# Mutational analysis of a minibinder designed against RlpA

The target was RlpA, an endolytic peptidoglycan transglycosylase from Gammaproteobacteria. Its binding site combined a short helix with neighboring strands and loops.

Target sequence: MKKLIILMTYAGSLVFTGLPSVALAEETGIAAYYSNVFQGRKTACGDRYDKDALTAAHNTYPCGTQVRVTNLENNRSVIVTVNDRGPSTPGRIIDLSHRAAQELGYLKKGLARVKVEAVSSPEEKP

Starting binder, 88 residues: MEEIEKLVKELEEAAEKGEMEFSDLEAAVELMREEKKREDLTEEEREELKRLFKKMKKILKKVIKKEEDPLFKWSLKQQLKLLKKAEK

The two are predicted to dock like this:
Amino acid sequence: MKKLIILMTYAGSLVFTGLPSVALAEETGIAAYYSNVFQGRKTACGDRYDKDALTAAHNTYPCGTQVRVTNLENNRSVIVTVNDRGPSTPGRIIDLSHRAAQELGYLKKGLARVKVEAVSSPEEKP
Amino acid sequence: MEEIEKLVKELEEAAEKGEMEFSDLEAAVELMREEKKREDLTEEEREELKRLFKKMKKILKKVIKKEEDPLFKWSLKQQLKLLKKAEK
Repeated sequence: MKKLIILMTYAGSLVFTGLPSVALAEETGIAAYYSNVFQGRKTACGDRYDKDALTAAHNTYPCGTQVRVTNLENNRSVIVTVNDRGPSTPGRIIDLSHRAAQELGYLKKGLARVKVEAVSSPEEKP
Repeated sequence: MEEIEKLVKELEEAAEKGEMEFSDLEAAVELMREEKKREDLTEEEREELKRLFKKMKKILKKVIKKEEDPLFKWSLKQQLKLLKKAEK
């Protein structure tokens, strides 16, 4: 059970002073995905965006971090590697590669409500 | 410039058909914001970019008006704000 890391990042006025420390291992928010026009564009982590790779942009996970992204609307999930920074839009927590969005089933809709959680074992790869 | 012009044209057509992809709209806005920042734009390129900004605002306003999903409508409005800010 991984609860609530998000509460630490934005709930300064809602902090429960008597609660145990909350680790941000999981967050929920809106995912989008890269347009194919960005194919081959250099990412912030030094990679080049590849629409067919399972990758993501995230603002705080270190480059190379693997995260599990679950589409809360259909419960499909995928493991992606963080290789870029962004998004900067409020409420938007992750941008996925085209392939990752395809596997989660939201290409047509373009956005999805997702859960993002760090993969706890480096040996658990997608 | 040619990539941006092509994308905006495709977005205009897709918006009229109700087939527009949000990711391509965001890409167009991002690419136009970056292009506007270039210091090596010719006068011709600057005029073309102005025309593309006007067209893209029109597309966004039309799509926002038709969008019924509050999340998508809000996301589209954020793109319009970014576009207007970059135009200035």

All structures and binding effects here were computed and would need experimental confirmation.

Initially, binder helix 2 lay against target Tyr33, Ser35, Phe38 and Leu111 and formed salt bridges with target Arg41 and Arg92. Helix 4 covered target Ile30, Thr89, Pro90, Lys109 and Leu111, while Leu7 in helix 1 met target Val37. Each step mutated the working design, the best binder so far, and was compared with it.

## Phe22→Gly/Phe72→Asp

Swapping in Phe22→Gly/Phe72→Asp was predicted to leave a weaker binder. Phe22 in helix 2 and Phe72 in helix 4 had both packed against target Leu111, with Phe72 also reaching target Lys109. The variant could not be placed reliably, plausibly because removing both rings stripped the leucine of nonpolar cover. The starting design was kept.

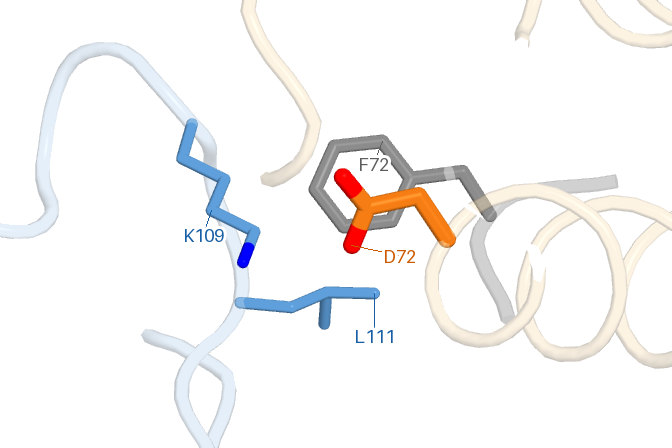
Phe72→Asp beside target Lys109 and Leu111, with the old side chain gray, the new one orange and target residues blue. Each close-up shows one of several predicted models, with close polar atoms joined by dashes; a bond that most other predictions lack is treated as absent in the text.

## Leu31→Lys/Leu71→Asp/Phe72→Tyr/Ala86→Leu

For the Leu31→Lys/Leu71→Asp/Phe72→Tyr/Ala86→Leu variant, binding was expected to be weaker. Leu31 in helix 2 had rested on target Phe38, and Leu71 in helix 4 on target Ile30 and Leu111. Both became charged, Phe72 gained a hydroxyl, and Ala86 had made no steady contact. No dependable complex emerged and the set was dropped. Charges at greasy contacts were a likely cause, though no mutation was isolated.

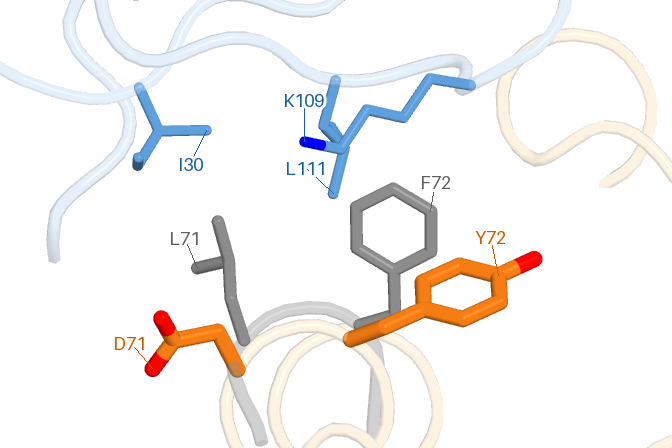
Phe72→Tyr and Leu71→Asp, laid onto the earlier pose, with target Ile30, Lys109 and Leu111.

## Glu26→Asp/Leu82→Met

Glu26→Asp/Leu82→Met appeared highly beneficial to predicted binding and became the working design. Asp26 in helix 2 preserved the salt bridge to target Arg92 with a shorter side chain. Met82 in helix 4 reached target Ser88 and Thr89, where leucine had made no steady contact. Binder Ser75 gained a hydrogen bond to target Arg92, although binder Glu34 lost its bridge to target Arg41. A closer fit along this loop may explain the gain, which belonged to the pair.

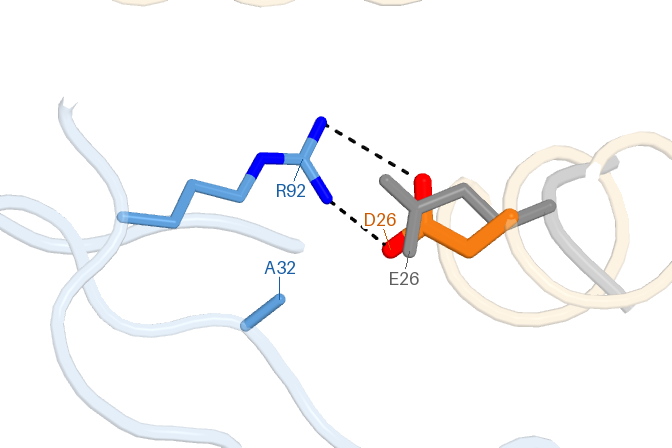
Glu26→Asp with target Ala32 and Arg92.

## Glu3→Asp/Arg46→Lys

Applied to the working design, Glu3→Asp/Arg46→Lys favored modelled binding and was carried forward. Shortening residue 3 in helix 1 removed a salt bridge to target Arg41, while residue 46 in helix 3 made no steady contact in either form. Binder Phe72 newly touched target Arg113, but the contacts did not clearly explain the improvement.

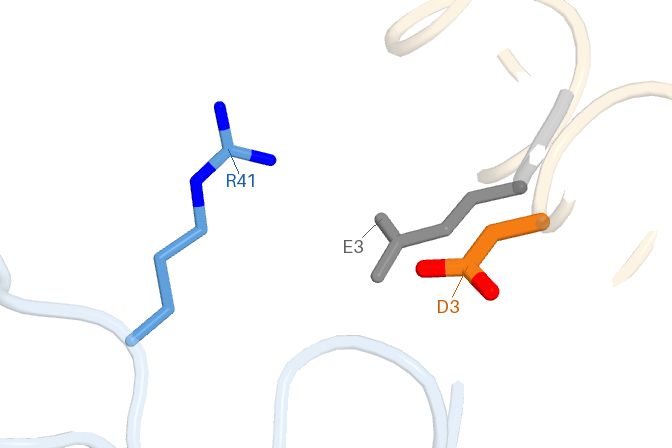
Glu3→Asp with target Arg41.

## Ser23→Pro/Phe72→Thr

With Ser23→Pro/Phe72→Thr, computed affinity was lowered, and the pair was rejected. Pro23 in helix 2 still packed against target Tyr33 and Ser35. Phe72 had spanned target Ile30, Lys109 and Leu111 through Arg113, whereas the small, polar threonine only grazed Lys109 and Leu111. Binder Ser75 also lost its hydrogen bond to the target Pro90 backbone. Reduced nonpolar cover probably contributed, though proline may also have strained the backbone.

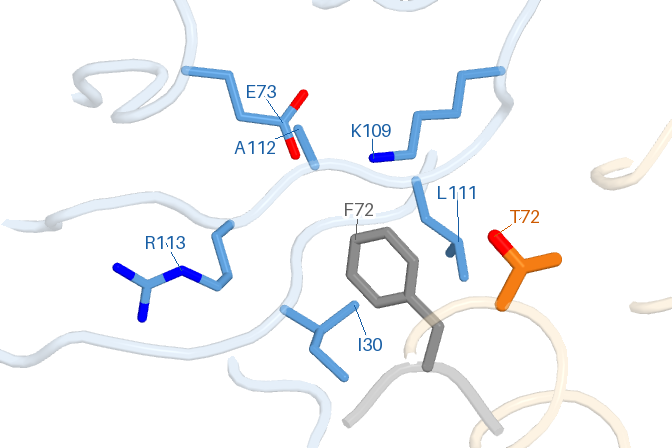
Phe72→Thr with target Ile30, Lys109, Leu111, Ala112 and Arg113.

## Glu34→Met/Leu71→Met

The model suggested that Glu34→Met/Leu71→Met had little effect on recognition, so the working design stood. Met34 in helix 2 gave up the salt bridge glutamate had been making with target Arg41, while Met71 matched leucine's packing on target Ile30 and Arg113. The bridge therefore seemed dispensable, and methionine an adequate nonpolar substitute at position 71.

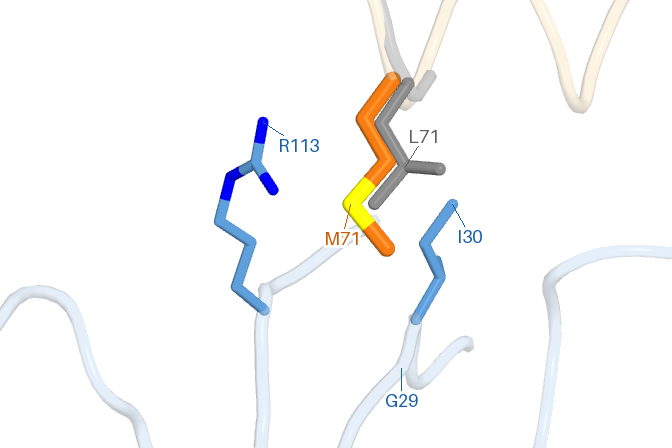
Leu71→Met with target Gly29, Ile30 and Arg113.

## Ser23→Tyr/Asp26→Gln

Introducing Ser23→Tyr/Asp26→Gln was predicted to give a much weaker binder, and it was discarded. Ser23 had nestled against target Tyr33 and Ser35, and Asp26 had paired with target Arg92. The variant's position on the target was uncertain. A bulky ring may not have fitted the serine's space, and neutral glutamine could not sustain a salt bridge.

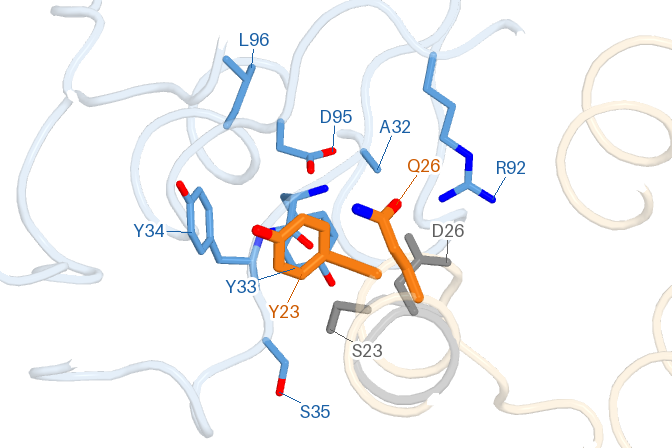
Ser23→Tyr/Asp26→Gln, laid onto the earlier pose, with target Tyr33, Tyr34, Ser35 and Arg92.

## Asp24→Asn/Glu30→Gln/Glu67→Thr/Ser75→Gln

For Asp24→Asn/Glu30→Gln/Glu67→Thr/Ser75→Gln, stronger binding was expected, and this became the working design. Gln75 in helix 4 kept serine's hydrogen bonds to target Arg92 and the Pro90 backbone, and its longer chain added packing on target Ile30, Arg92 and Leu111. In helix 2, Asn24 retained the hydrogen bond to target Ser35, and Gln30 brushed target Phe38 and Arg41. Loop residue 67 remained out of contact. Gln75 offered the clearest structural explanation, but was not tested alone.

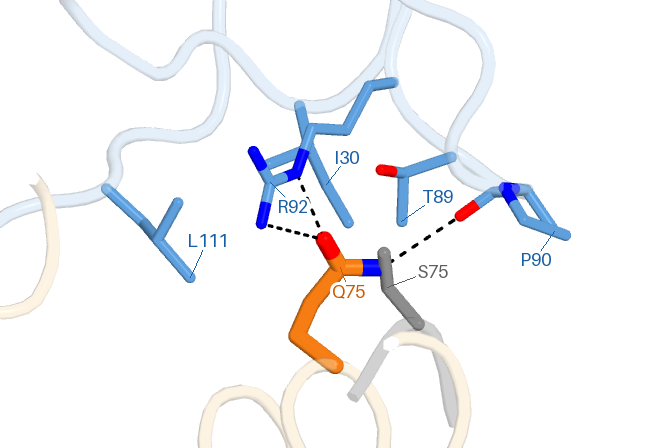
Ser75→Gln with target Ile30, Thr89, Pro90, Arg92 and Leu111.

## Ala27→Lys/Leu31→Lys

Ala27→Lys/Leu31→Lys appeared severely detrimental to modelled binding and was rejected. These residues, a turn apart on helix 2, had both packed against target Phe38. No credible bound arrangement was found. Long, charged lysines presumably suited the aromatic ring poorly and may have been repelled by nearby target Arg41.

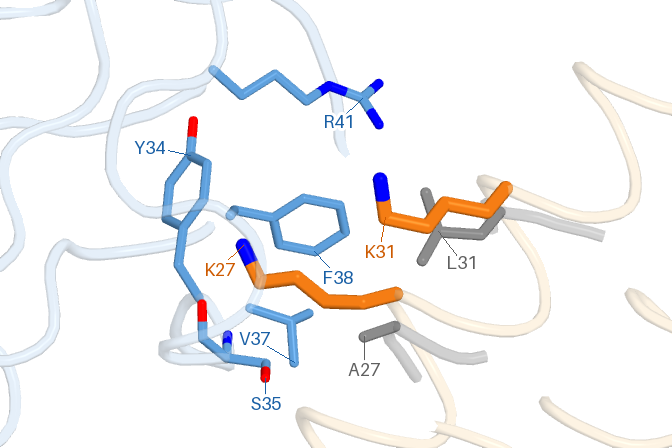
Ala27→Lys/Leu31→Lys, laid onto the earlier pose, with target Val37, Phe38 and Arg41.

## Glu21→Asn/Met82→Phe

In the working design, Glu21→Asn/Met82→Phe was predicted to be roughly binding-neutral and was not adopted. Loop residue 21 lost a marginal contact with target Tyr33, and Phe82 kept target Thr89 but lost Ser88. Binder Ser23 gained hydrogen bonds to the backbone of target residues 33 to 35, while binder Trp74 and Arg33 lost contacts. These changes may have offset one another.

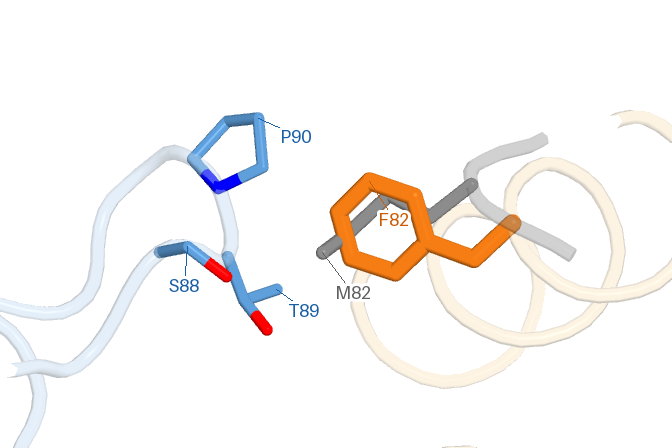
Met82→Phe with target Ser88, Thr89 and Pro90.

## Lys66→Glu/Leu71→Glu

Relative to the working design, Lys66→Glu/Leu71→Glu lowered predicted affinity and was dropped. Residue 66 in helix 3 stayed off the interface. Glu71 still touched target Ile30 and added a salt bridge to target Arg113, but binder Trp74 and Gln75 lost their packing on Ile30. The ion pair apparently did not repay the cost of placing a carboxylate against a nonpolar patch.

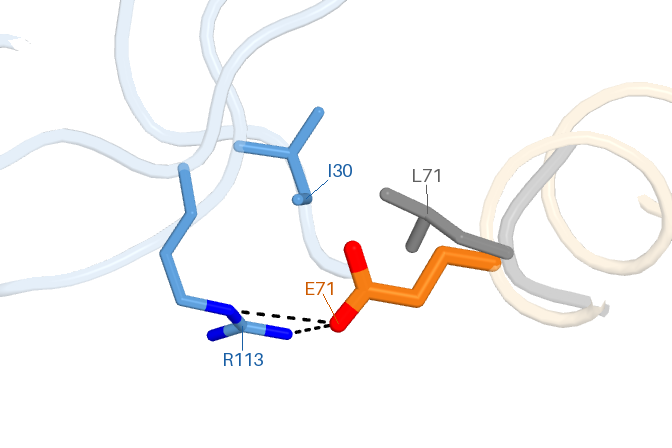
Leu71→Glu with target Ile30 and Arg113.

## Ser23→Gly/Leu71→Asp

The model indicated that Ser23→Gly/Leu71→Asp greatly hindered recognition, and it was not kept. Gly23 retained only faint contact with target Tyr33 and Ser35. Asp71 lay against target Ile30 and bridged to target Arg113, while binder Leu31 lost target Phe38 and binder Phe72 lost target Lys109. An acid at position 71 again accompanied a decline, possibly deepened by glycine's flexibility and missing side chain.

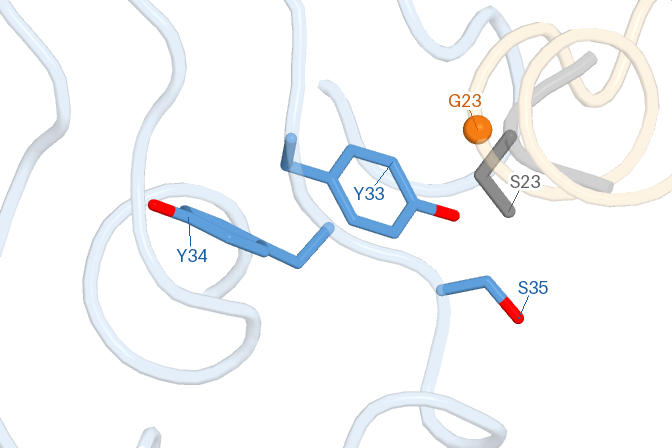
Ser23→Gly with target Tyr33, Tyr34 and Ser35.

## Ser23→Asn/Lys37→Glu/Phe72→Val/Gln75→Met

Swapping in Ser23→Asn/Lys37→Glu/Phe72→Val/Gln75→Met left an about equally good binder by prediction, so the working design remained. Asn23 kept serine's packing and added a hydrogen bond to the target Tyr34 backbone. Residue 37 in helix 2 made no steady contact. Val72 still covered target Lys109 and Leu111, suggesting that a ring was not essential. Met75 lost glutamine's hydrogen bonds but extended its packing to target Thr89.

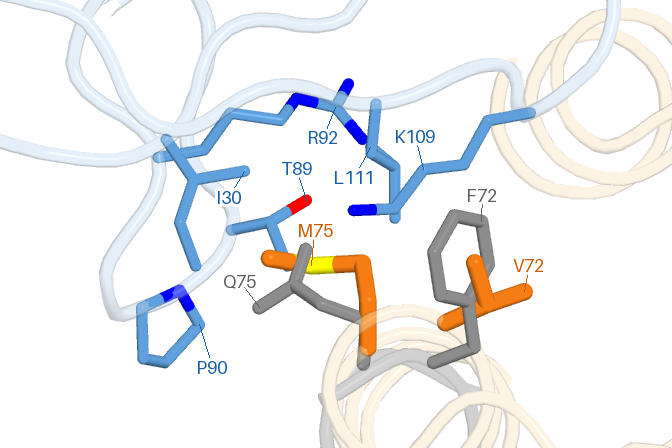
Gln75→Met and Phe72→Val with target Ile30, Thr89, Pro90, Arg92, Lys109 and Leu111.

## Gln79→Leu/Leu83→Ile

For the Gln79→Leu/Leu83→Ile variant, binding was expected to be on par with the working design, which was retained. In helix 4, Leu79 traded a hydrogen bond to target Thr89 for light contact with Thr89 and Arg92, and residue 83 stayed clear of the target. That hydrogen bond seemed to contribute little.

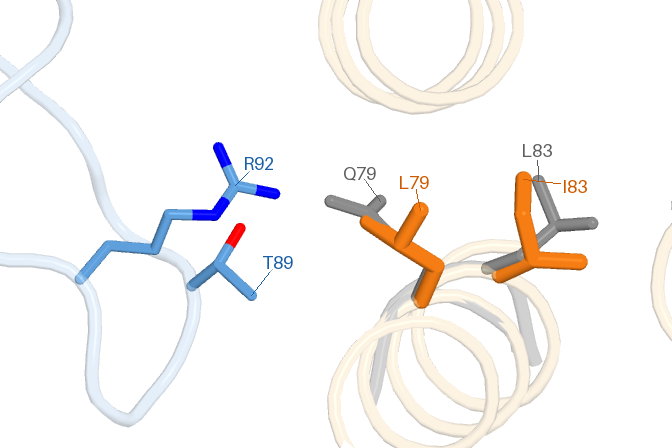
Gln79→Leu/Leu83→Ile with target Thr89 and Arg92.

## Asn24→Gly/Phe72→Ile

Asn24→Gly/Phe72→Ile appeared largely inconsequential for computed binding and was not carried forward. Gly24 lost the hydrogen bond to target Ser35, while Ile72 preserved packing on target Lys109 and Leu111. As in the valine variant, binder Asp69 gained a salt bridge to target Lys109. Position 72 again seemed to accept a branched hydrocarbon side chain.

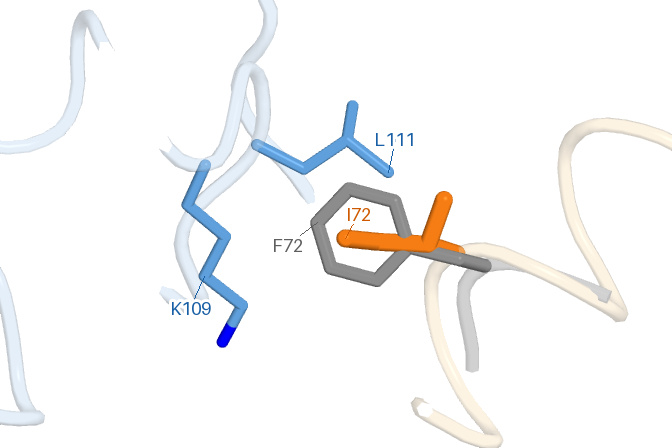
Phe72→Ile with target Lys109 and Leu111.

## Ala27→Gly/Gln30→Asn

Applied to the working design, Ala27→Gly/Gln30→Asn disfavored predicted binding and was rejected. Without alanine's methyl group, residue 27 only skimmed target Ser35 and Phe38. The shorter Asn30 still brushed Phe38 but no longer reached target Arg41, and binder Ser23 lost target Ser35. Glycine may have both loosened the packing and destabilized helix 2.

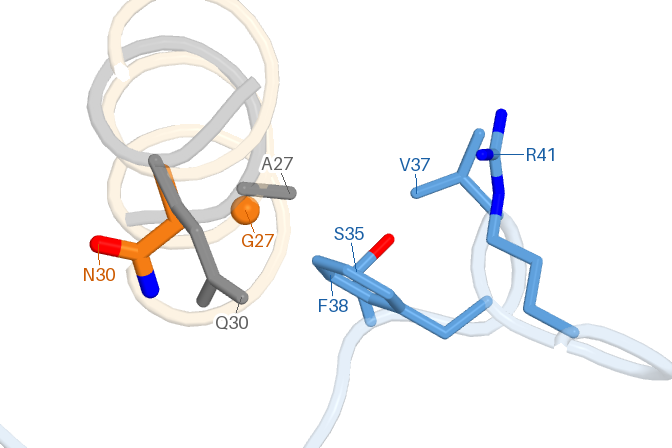
Ala27→Gly/Gln30→Asn with target Ser35, Val37, Phe38 and Arg41.

## Leu31→Met/Leu71→Ile

With Leu31→Met/Leu71→Ile, modelled affinity was lowered, and the pair was set aside. Met31 continued to pack against target Phe38, but Ile71 made only slight contact with target Ile30, which binder Trp74 also lost. Since methionine had been tolerated at position 71, isoleucine's branching near the backbone may have fitted less well, although a cost from Met31 could not be excluded.

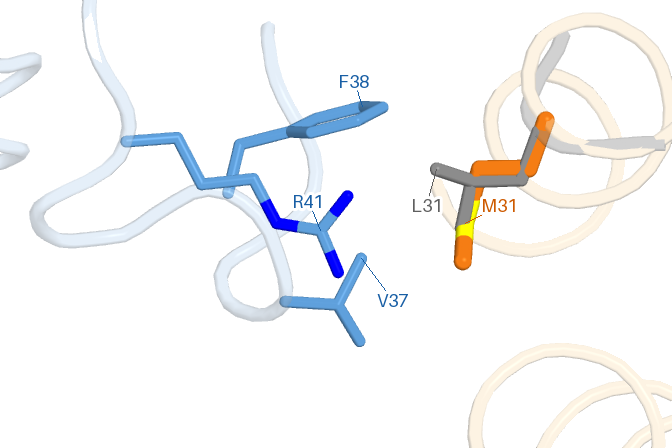
Leu31→Met with target Val37, Phe38 and Arg41.

## Final design and requirements of the site

The best design combined Glu3→Asp/Asp24→Asn/Glu26→Asp/Glu30→Gln/Arg46→Lys/Glu67→Thr/Ser75→Gln/Leu82→Met. It was predicted to bind far better than the starting design, with a confidently modelled interface.

Final binder: MEDIEKLVKELEEAAEKGEMEFSNLDAAVQLMREEKKREDLTEEEKEELKRLFKKMKKILKKVIKKTEDPLFKWQLKQQLKMLKKAEK

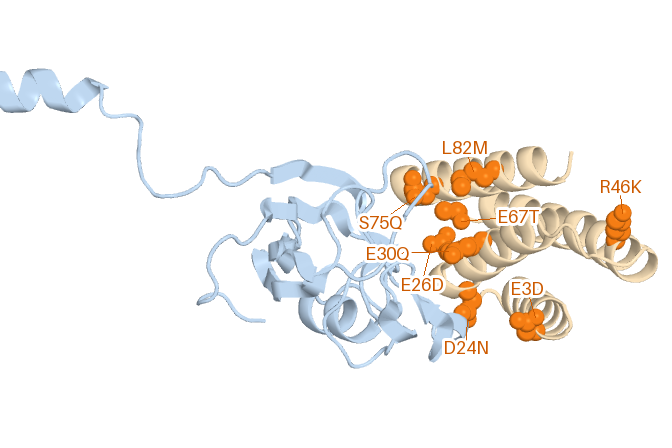
The final complex, with the target pale blue, the binder pale orange and side chains that differ from the start as orange spheres.

Because mutations came in groups, preferences at single positions remained inferences. On helix 2, the predictions favored Phe22 against target Leu111, serine or asparagine at position 23 beside target Tyr33 and Ser35, and Asp26 paired with target Arg92. Target Phe38 was best served by Ala27 and Leu31.

On helix 4, they favored leucine or methionine at position 71 against target Ile30, and phenylalanine, valine or isoleucine at position 72 over target Lys109 and Leu111. Position 75 suited a long, uncharged glutamine or methionine spanning target Ile30, Arg92 and Leu111, and position 82 a methionine or phenylalanine reaching target Thr89. The polar contacts of binder residues 24, 34 and 79 seemed expendable.

The predictions argued against lysines facing target Phe38, acids at position 71 even when they formed salt bridges, and polar replacements at position 72. Variants with glycine at positions 22, 23 or 27, proline or tyrosine at 23, or glutamine at 26 also fared worse. Overall, they favored close-fitting nonpolar cover of target Ile30, Phe38 and Leu111, with a carboxylate kept at target Arg92.